# Mutating a nanobody against barstar

The target is barstar (barnase inhibitor) from Glycomycetaceae.

Target sequence: MIDLDAMDEREFIAFVGRRPGMFTGRVTYDAVTSFLTGYARGAARNGGHGLDGLREWLLQRLGHGSPLGWPGIVLQLTFPDAEQLPTEFTPAQQETALRTLFDLLDAFLAERAATPD

Starting nanobody, numbered sequentially along the chain: QVQLQESGGGLVQAGGSLRLSCAASGRTFSLMNMGWFRQAPGKEREFVATIRWILSGTYYTDSVKGRFTISRDNAKNTVYLQMNSLKPDDTAVYYCAADIRLRRPLTSPNDVDYWGQGTQVTVSS

Computed backbone of the complex, before any changes:
Amino acid sequence: MIDLDAMDEREFIAFVGRRPGMFTGRVTYDAVTSFLTGYARGAARNGGHGLDGLREWLLQRLGHGSPLGWPGIVLQLTFPDAEQLPTEFTPAQQETALRTLFDLLDAFLAERAATPD
Amino acid sequence: QVQLQESGGGLVQAGGSLRLSCAASGRTFSLMNMGWFRQAPGKEREFVATIRWILSGTYYTDSVKGRFTISRDNAKNTVYLQMNSLKPDDTAVYYCAADIRLRRPLTSPNDVDYWGQGTQVTVSS
Repeated sequence: MIDLDAMDEREFIAFVGRRPGMFTGRVTYDAVTSFLTGYARGAARNGGHGLDGLREWLLQRLGHGSPLGWPGIVLQLTFPDAEQLPTEFTPAQQETALRTLFDLLDAFLAERAATPD
Repeated sequence: QVQLQESGGGLVQAGGSLRLSCAASGRTFSLMNMGWFRQAPGKEREFVATIRWILSGTYYTDSVKGRFTISRDNAKNTVYLQMNSLKPDDTAVYYCAADIRLRRPLTSPNDVDYWGQGTQVTVSS
């Protein structure tokens, strides 16, 4: 039996990445980032850190400013040569975006844990 | 913040192989575009091979394609350059390089955030 309540933040996010269909009806970038946005708000309201600092961390990795929220910045990193970000994703684009998303989330959470304060 | 340490350089006969390693300091390895540059005597430092953090995309200068392979091992915080079919023209000091910006491949020395100390590779004819 997997106990989701016993996982720390990084473990939980990694589990979502391995099994996103358990948390959303469709496994698409939009559905998964919407779930994660809601999760992060809930975690922050309950004494956790949620995804605090993620957008700023992503902007450092982008290397320039962006008007987008963190889901959009992840897409800018994923598709660096696109003039316009995809509004509808092919199955290959969904897989690429989701893989990049969870790789970035895991790295962010690891770095935040290693750099307290 | 980040320290890069190269190893694996040396003297080898033409046609031989060497594997360079670049160990990154601690837990900071996993989130950078990384690559190898080289500098022959009297020449400017030039791009050899780079690996993007995102999707591990690889990019090579034309003179090494098919002979050199860049790879990374996140568990060991290490980037490798496997150099096969070495030629005297490959003689140079090889530098590990890293860039915290992830968007584009690291192909310019001007974009490098962190340099290693360099390791000498000498290919005798």

All structures and binding effects here are computed, and only experiments could confirm them.

## 1. Trp53 to Arg, Leu106 to Ile

The starting nanobody is our first template. Its Trp53, in CDR2, rests on the target's Asp103, Leu104 and Ala107, while Leu106, in CDR3, makes no lasting contact. The mutant is predicted to lose much of its affinity and has no reliable pose. Arginine may be a poor substitute for a broad ring on this partly nonpolar patch.

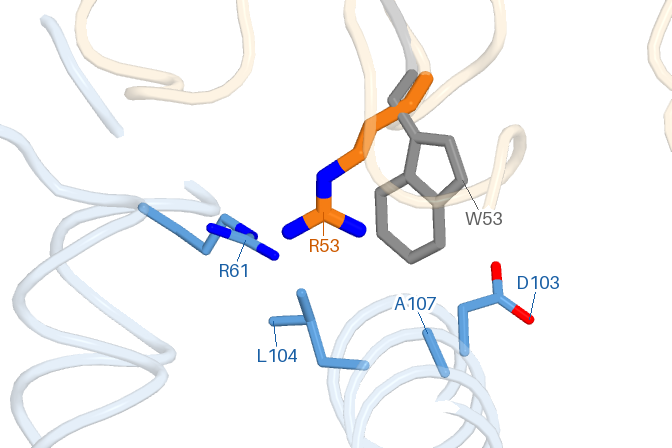
Trp53 to Arg overlaid on the template's pose near target Asp103, Leu104 and Ala107, with the old side chain gray, the new orange and the target blue. These views use one predicted model apiece and draw its polar contacts as dashes; some don't hold up in repeat predictions, and the text doesn't count them.

## 2. Ile54 to Leu, Leu102 to Pro

Ile54 (CDR2) touches target Leu77. Leu102 (CDR3) lies against target Arg61, and their backbones share a hydrogen bond. Computationally, this mutant binds far less well than the template, with no clear placement. Proline lacks a backbone NH and restricts the loop, which could disrupt that pairing.

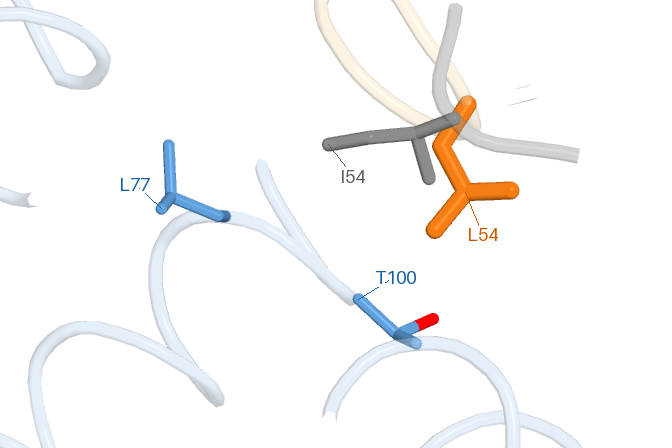
Ile54 to Leu beside target Leu77 and Thr100.

## 3. Leu102 to Arg, Arg104 to Ile

Both replacements are in CDR3, where Leu102 meets target Arg61 and Arg104 forms a salt bridge with target Asp81. Predicted engagement falls sharply, and the pose is uncertain. Placing a positive charge near Arg61 and removing the salt bridge could each contribute.

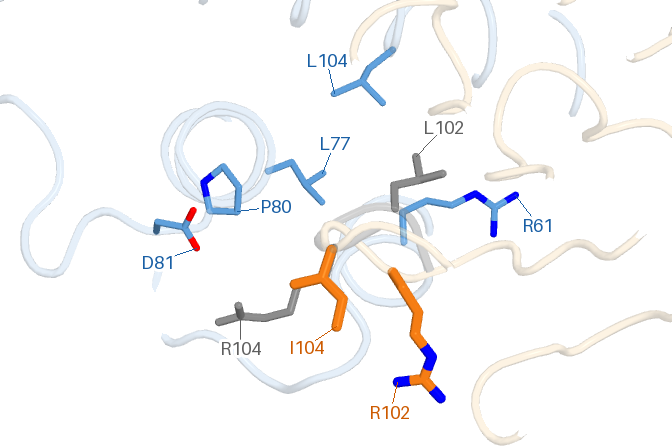
Leu102 to Arg and Arg104 to Ile overlaid on the template's pose near target Arg61 and Asp81.

## 4. Arg101 to Ser, Leu102 to Gly

These CDR3 neighbors cover target Gly63 and Arg61, respectively. The replacements render the binder much less potent in the prediction, leaving no convincing complex. Two small residues probably offer too little packing surface, and glycine may loosen the loop.

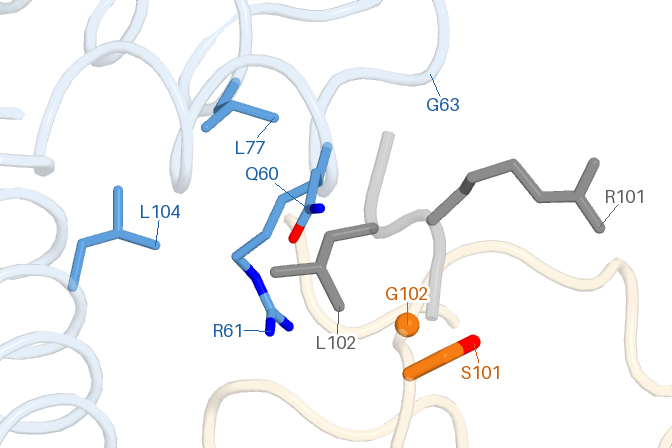
Arg101 to Ser and Leu102 to Gly near target Arg61 and Gly63.

## 5. Arg52 to Lys, Arg103 to Tyr

Arg52 (CDR2) grazes target Leu77 and Pro80. Arg103 (CDR3) lies against target Leu62 and Pro80, hydrogen bonding to His64 and the Pro80 backbone. The mutant loses considerable predicted affinity and finds no dependable pose. A stiff ring may be unable to follow arginine's path to those partners.

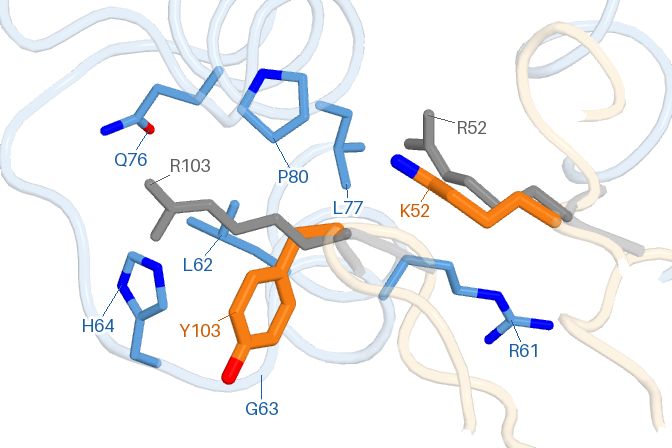
Arg52 to Lys and Arg103 to Tyr near target Leu62, His64, Leu77 and Pro80.

## 6. Arg27 to Pro, Ile100 to Tyr

Arg27 (CDR1) only brushes target Ala114, as Ile100 (CDR3) does target Arg61. In the model, binding is far poorer than the template's and the placement is unresolved. Such faint contacts do not explain the drop, though altered loop shapes might.

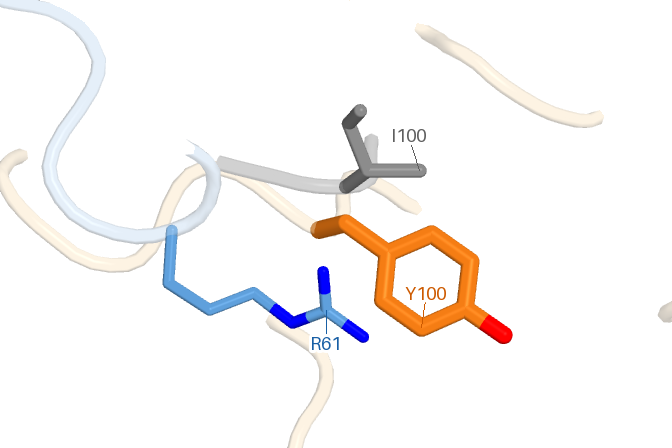
Ile100 to Tyr beside target Arg61.

## 7. Arg101 to Ser, Leu102 to Tyr

The residues covering target Gly63 and Arg61 now become a small and a large side chain. Computed engagement is greatly reduced, without a trustworthy pose. Tyrosine may fit poorly, but Ser101, shared with mutant 4, could also be responsible.

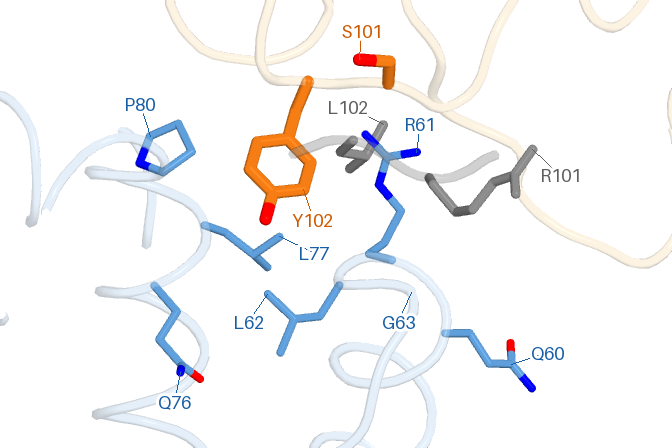
Arg101 to Ser and Leu102 to Tyr near target Arg61, Leu62 and Gly63.

## 8. Arg27 to Lys, Arg101 to Pro

Arg27 skims target Ala114, and Arg101 rests on target Gly63. The pair is expected to make the binder far less potent, and no firm pose emerges. Lysine is the milder change, so a likelier cause is proline distorting the backbone beside the binder's Leu102.

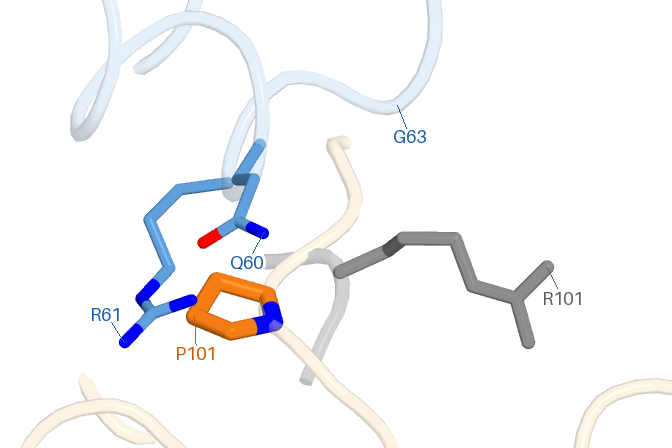
Arg101 to Pro overlaid on the template's pose near target Gln60, Arg61 and Gly63.

## 9. Trp53 to Arg, Leu55 to Ser

In CDR2, Trp53 covers target Asp103, Leu104 and Ala107, while Leu55 leans on target Arg99. Predicted affinity drops steeply, and the binder cannot be placed with confidence. Both replacements strip nonpolar surface from the loop, which probably weakens its hold on this helix.

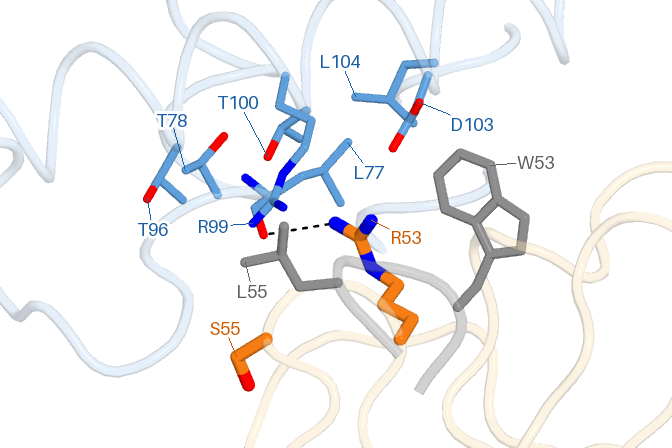
Trp53 to Arg and Leu55 to Ser near target Arg99, Asp103 and Leu104.

## 10. Leu31 to Met, Arg103 to Lys

Leu31 (CDR1) touches target Trp57 and Ala107, and Arg103 reaches target Leu62, His64 and Pro80. Computationally, this mutant binds better and becomes the template.

Met31 keeps only Ala107. Lys103 retains the His64 hydrogen bond and Pro80 packing, but gives up Leu62 and the bond to Pro80's backbone. Elsewhere, binder Arg52 settles against Pro80 and Leu55 against target Thr96. The gain may come from this reseating of CDR2, though neither replacement is tested alone.

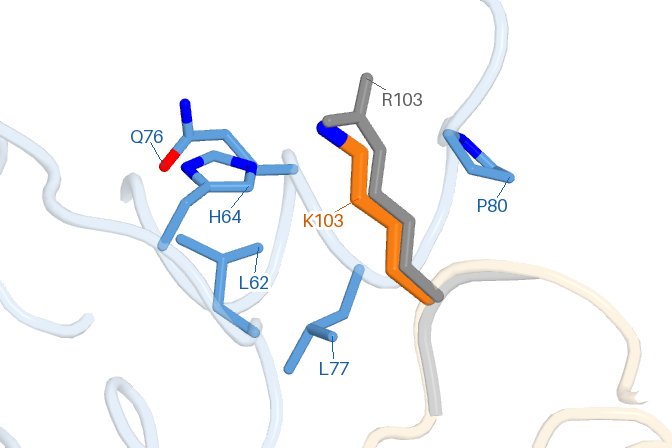
Arg103 to Lys near target Leu62, His64 and Pro80.

## 11. Leu55 to Gly, Leu102 to Tyr

Leu55 now sits on target Thr96, and Leu102 still pairs with target Arg61. Modelled engagement is far below the new template's, with no credible pose. Glycine removes a packing side chain, and tyrosine may crowd CDR3.

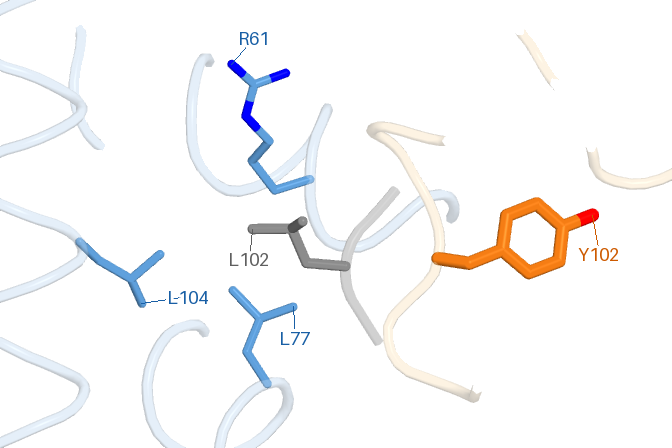
Leu102 to Tyr overlaid on the template's pose near target Arg61, Leu77 and Leu104.

## 12. Arg101 to Ile, Asp113 to Ala

Arg101 lies on target Gly63, while Asp113, also in CDR3, has no stable target contact. These replacements render the binder more potent in the prediction, and both join the template.

Ile101 still covers Gly63, and Ala113 remains out of contact, so the contacts leave the gain unexplained. Isoleucine may offer packing that serine and proline could not, without a charge near target Arg61. Ala113 could also act indirectly.

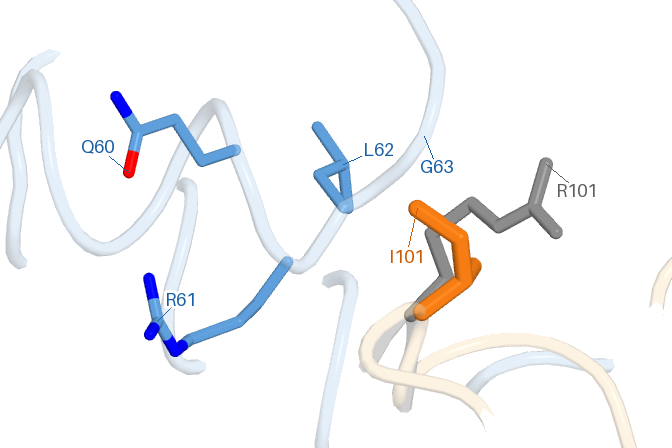
Arg101 to Ile near target Arg61 and Gly63.

## 13. Met31 to Thr, Gly57 to Ser

Met31 touches target Ala107, and the binder's Gly57 (CDR2) has no persistent partner. The mutant gains predicted affinity and takes over as the template.

Thr31 packs against both target Trp57 and Ala107 and adds a hydrogen bond to Glu111. Its methyl and hydroxyl groups seem suited to this mixed surface. Ser57 makes no lasting contact, although it could influence the loop.

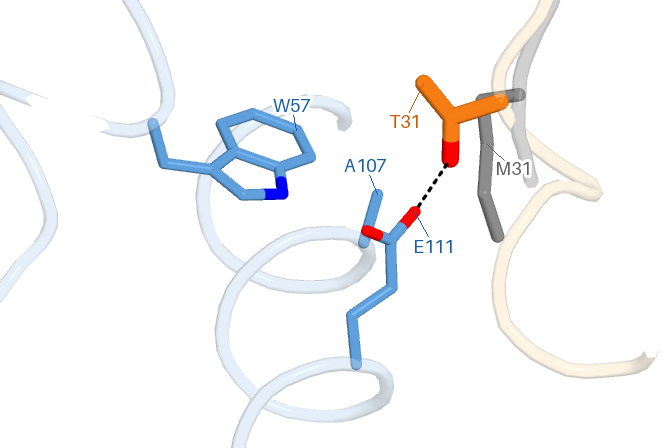
Met31 to Thr among target Trp57, Ala107 and Glu111.

## 14. Arg52 to Leu, Ile100 to Thr

Arg52 by now hydrogen bonds to the backbone of target Leu77 and rests on Pro80, while Ile100 grazes target Gln60 and Arg61. Computationally, the mutant binds less well, so the template stays.

Thr100 keeps those light contacts, but Leu52 loses steady touch with the target. The likely cost is that leucine has neither arginine's reach nor its hydrogen bond donors.

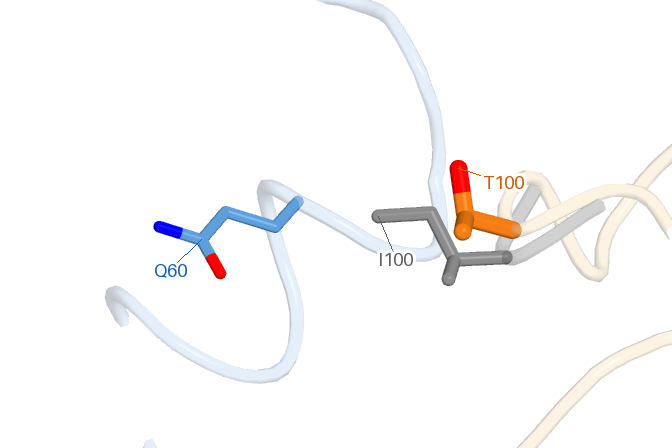
Ile100 to Thr beside target Gln60.

## 15. Ile100 to Asn, Leu102 to Phe

Ile100 skims target Gln60 and Arg61, and Leu102 holds Arg61 through packing and a backbone bond. Predicted engagement is much weaker than the template's.

Asn100 brushes only Arg61. Phe102 preserves both Arg61 interactions and even reaches target Leu104. However, binder Thr31 loses Trp57 and Glu111, and Arg52 no longer packs on Pro80. The larger ring may shift the whole binder, trading a local contact for losses in other loops.

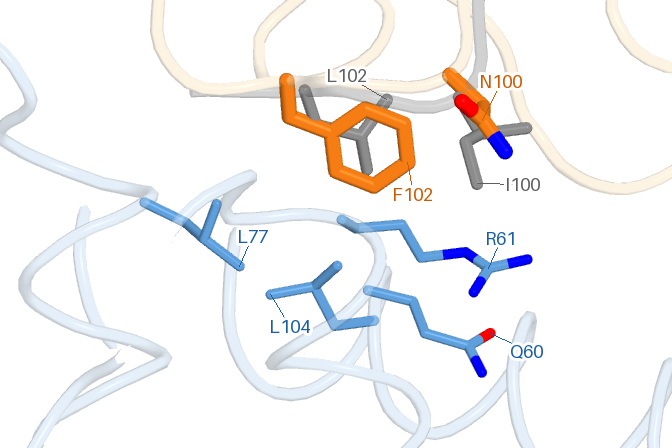
Ile100 to Asn and Leu102 to Phe near target Gln60, Arg61 and Leu104.

## 16. Thr28 to Val, Leu102 to Phe

Thr28 (CDR1) lightly touches target Glu111 and Thr115, while Leu102 lies against target Arg61. The pair is predicted to make the binder far less potent, with no settled pose. A second large loss with Phe102, under a different partner replacement, suggests the ring fits poorly.

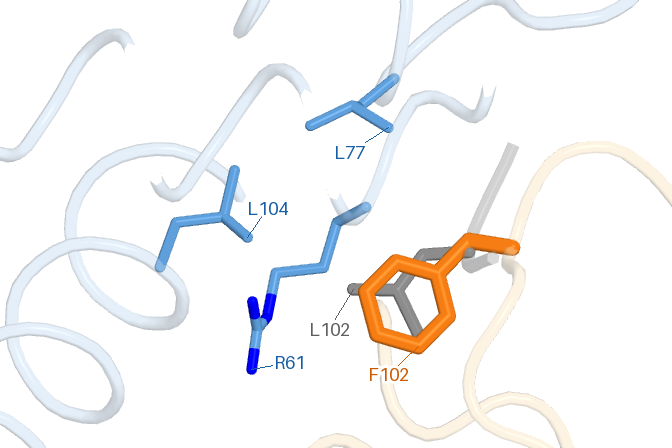
Leu102 to Phe near target Arg61, Leu77 and Leu104.

## What this target wants

The best design is mutant 13, which carries Thr31, Ser57, Ile101, Lys103 and Ala113. It is predicted to bind far better than the starting nanobody, with a confidently modelled interface.

Final sequence: QVQLQESGGGLVQAGGSLRLSCAASGRTFSTMNMGWFRQAPGKEREFVATIRWILSSTYYTDSVKGRFTISRDNAKNTVYLQMNSLKPDDTAVYYCAADIILKRPLTSPNDVAYWGQGTQVTVSS

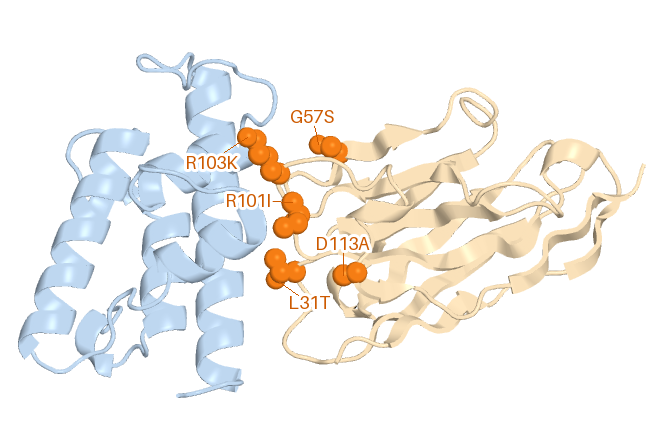
The final complex, with the target pale blue, the binder pale orange and side chains that differ from the start as orange spheres.

In CDR1, the predictions favor a small hydroxyl-bearing residue at 31, reaching target Trp57, Ala107 and Glu111. In CDR2, they favor Arg52 for the target's Leu77 backbone and Pro80, followed by nonpolar side chains: Trp53 on target Asp103, Leu104 and Ala107, Ile54 on Leu77 and Thr100, and Leu55 on Thr96.

In CDR3, they favor Ile101 over target Gly63, Leu102 paired with Arg61, and a long, flexible Lys103 that bonds to His64 and, in the final model, packs against Leu62 and Pro80.

Every mutant that replaces Leu102, whether with a smaller, aromatic, rigid or charged residue, fares far worse. The predictions also discourage proline or serine at 101, tyrosine at 103, leucine at 52, arginine at 53 and tiny side chains at 55. Because all replacements come in pairs, these single-position preferences remain inferences.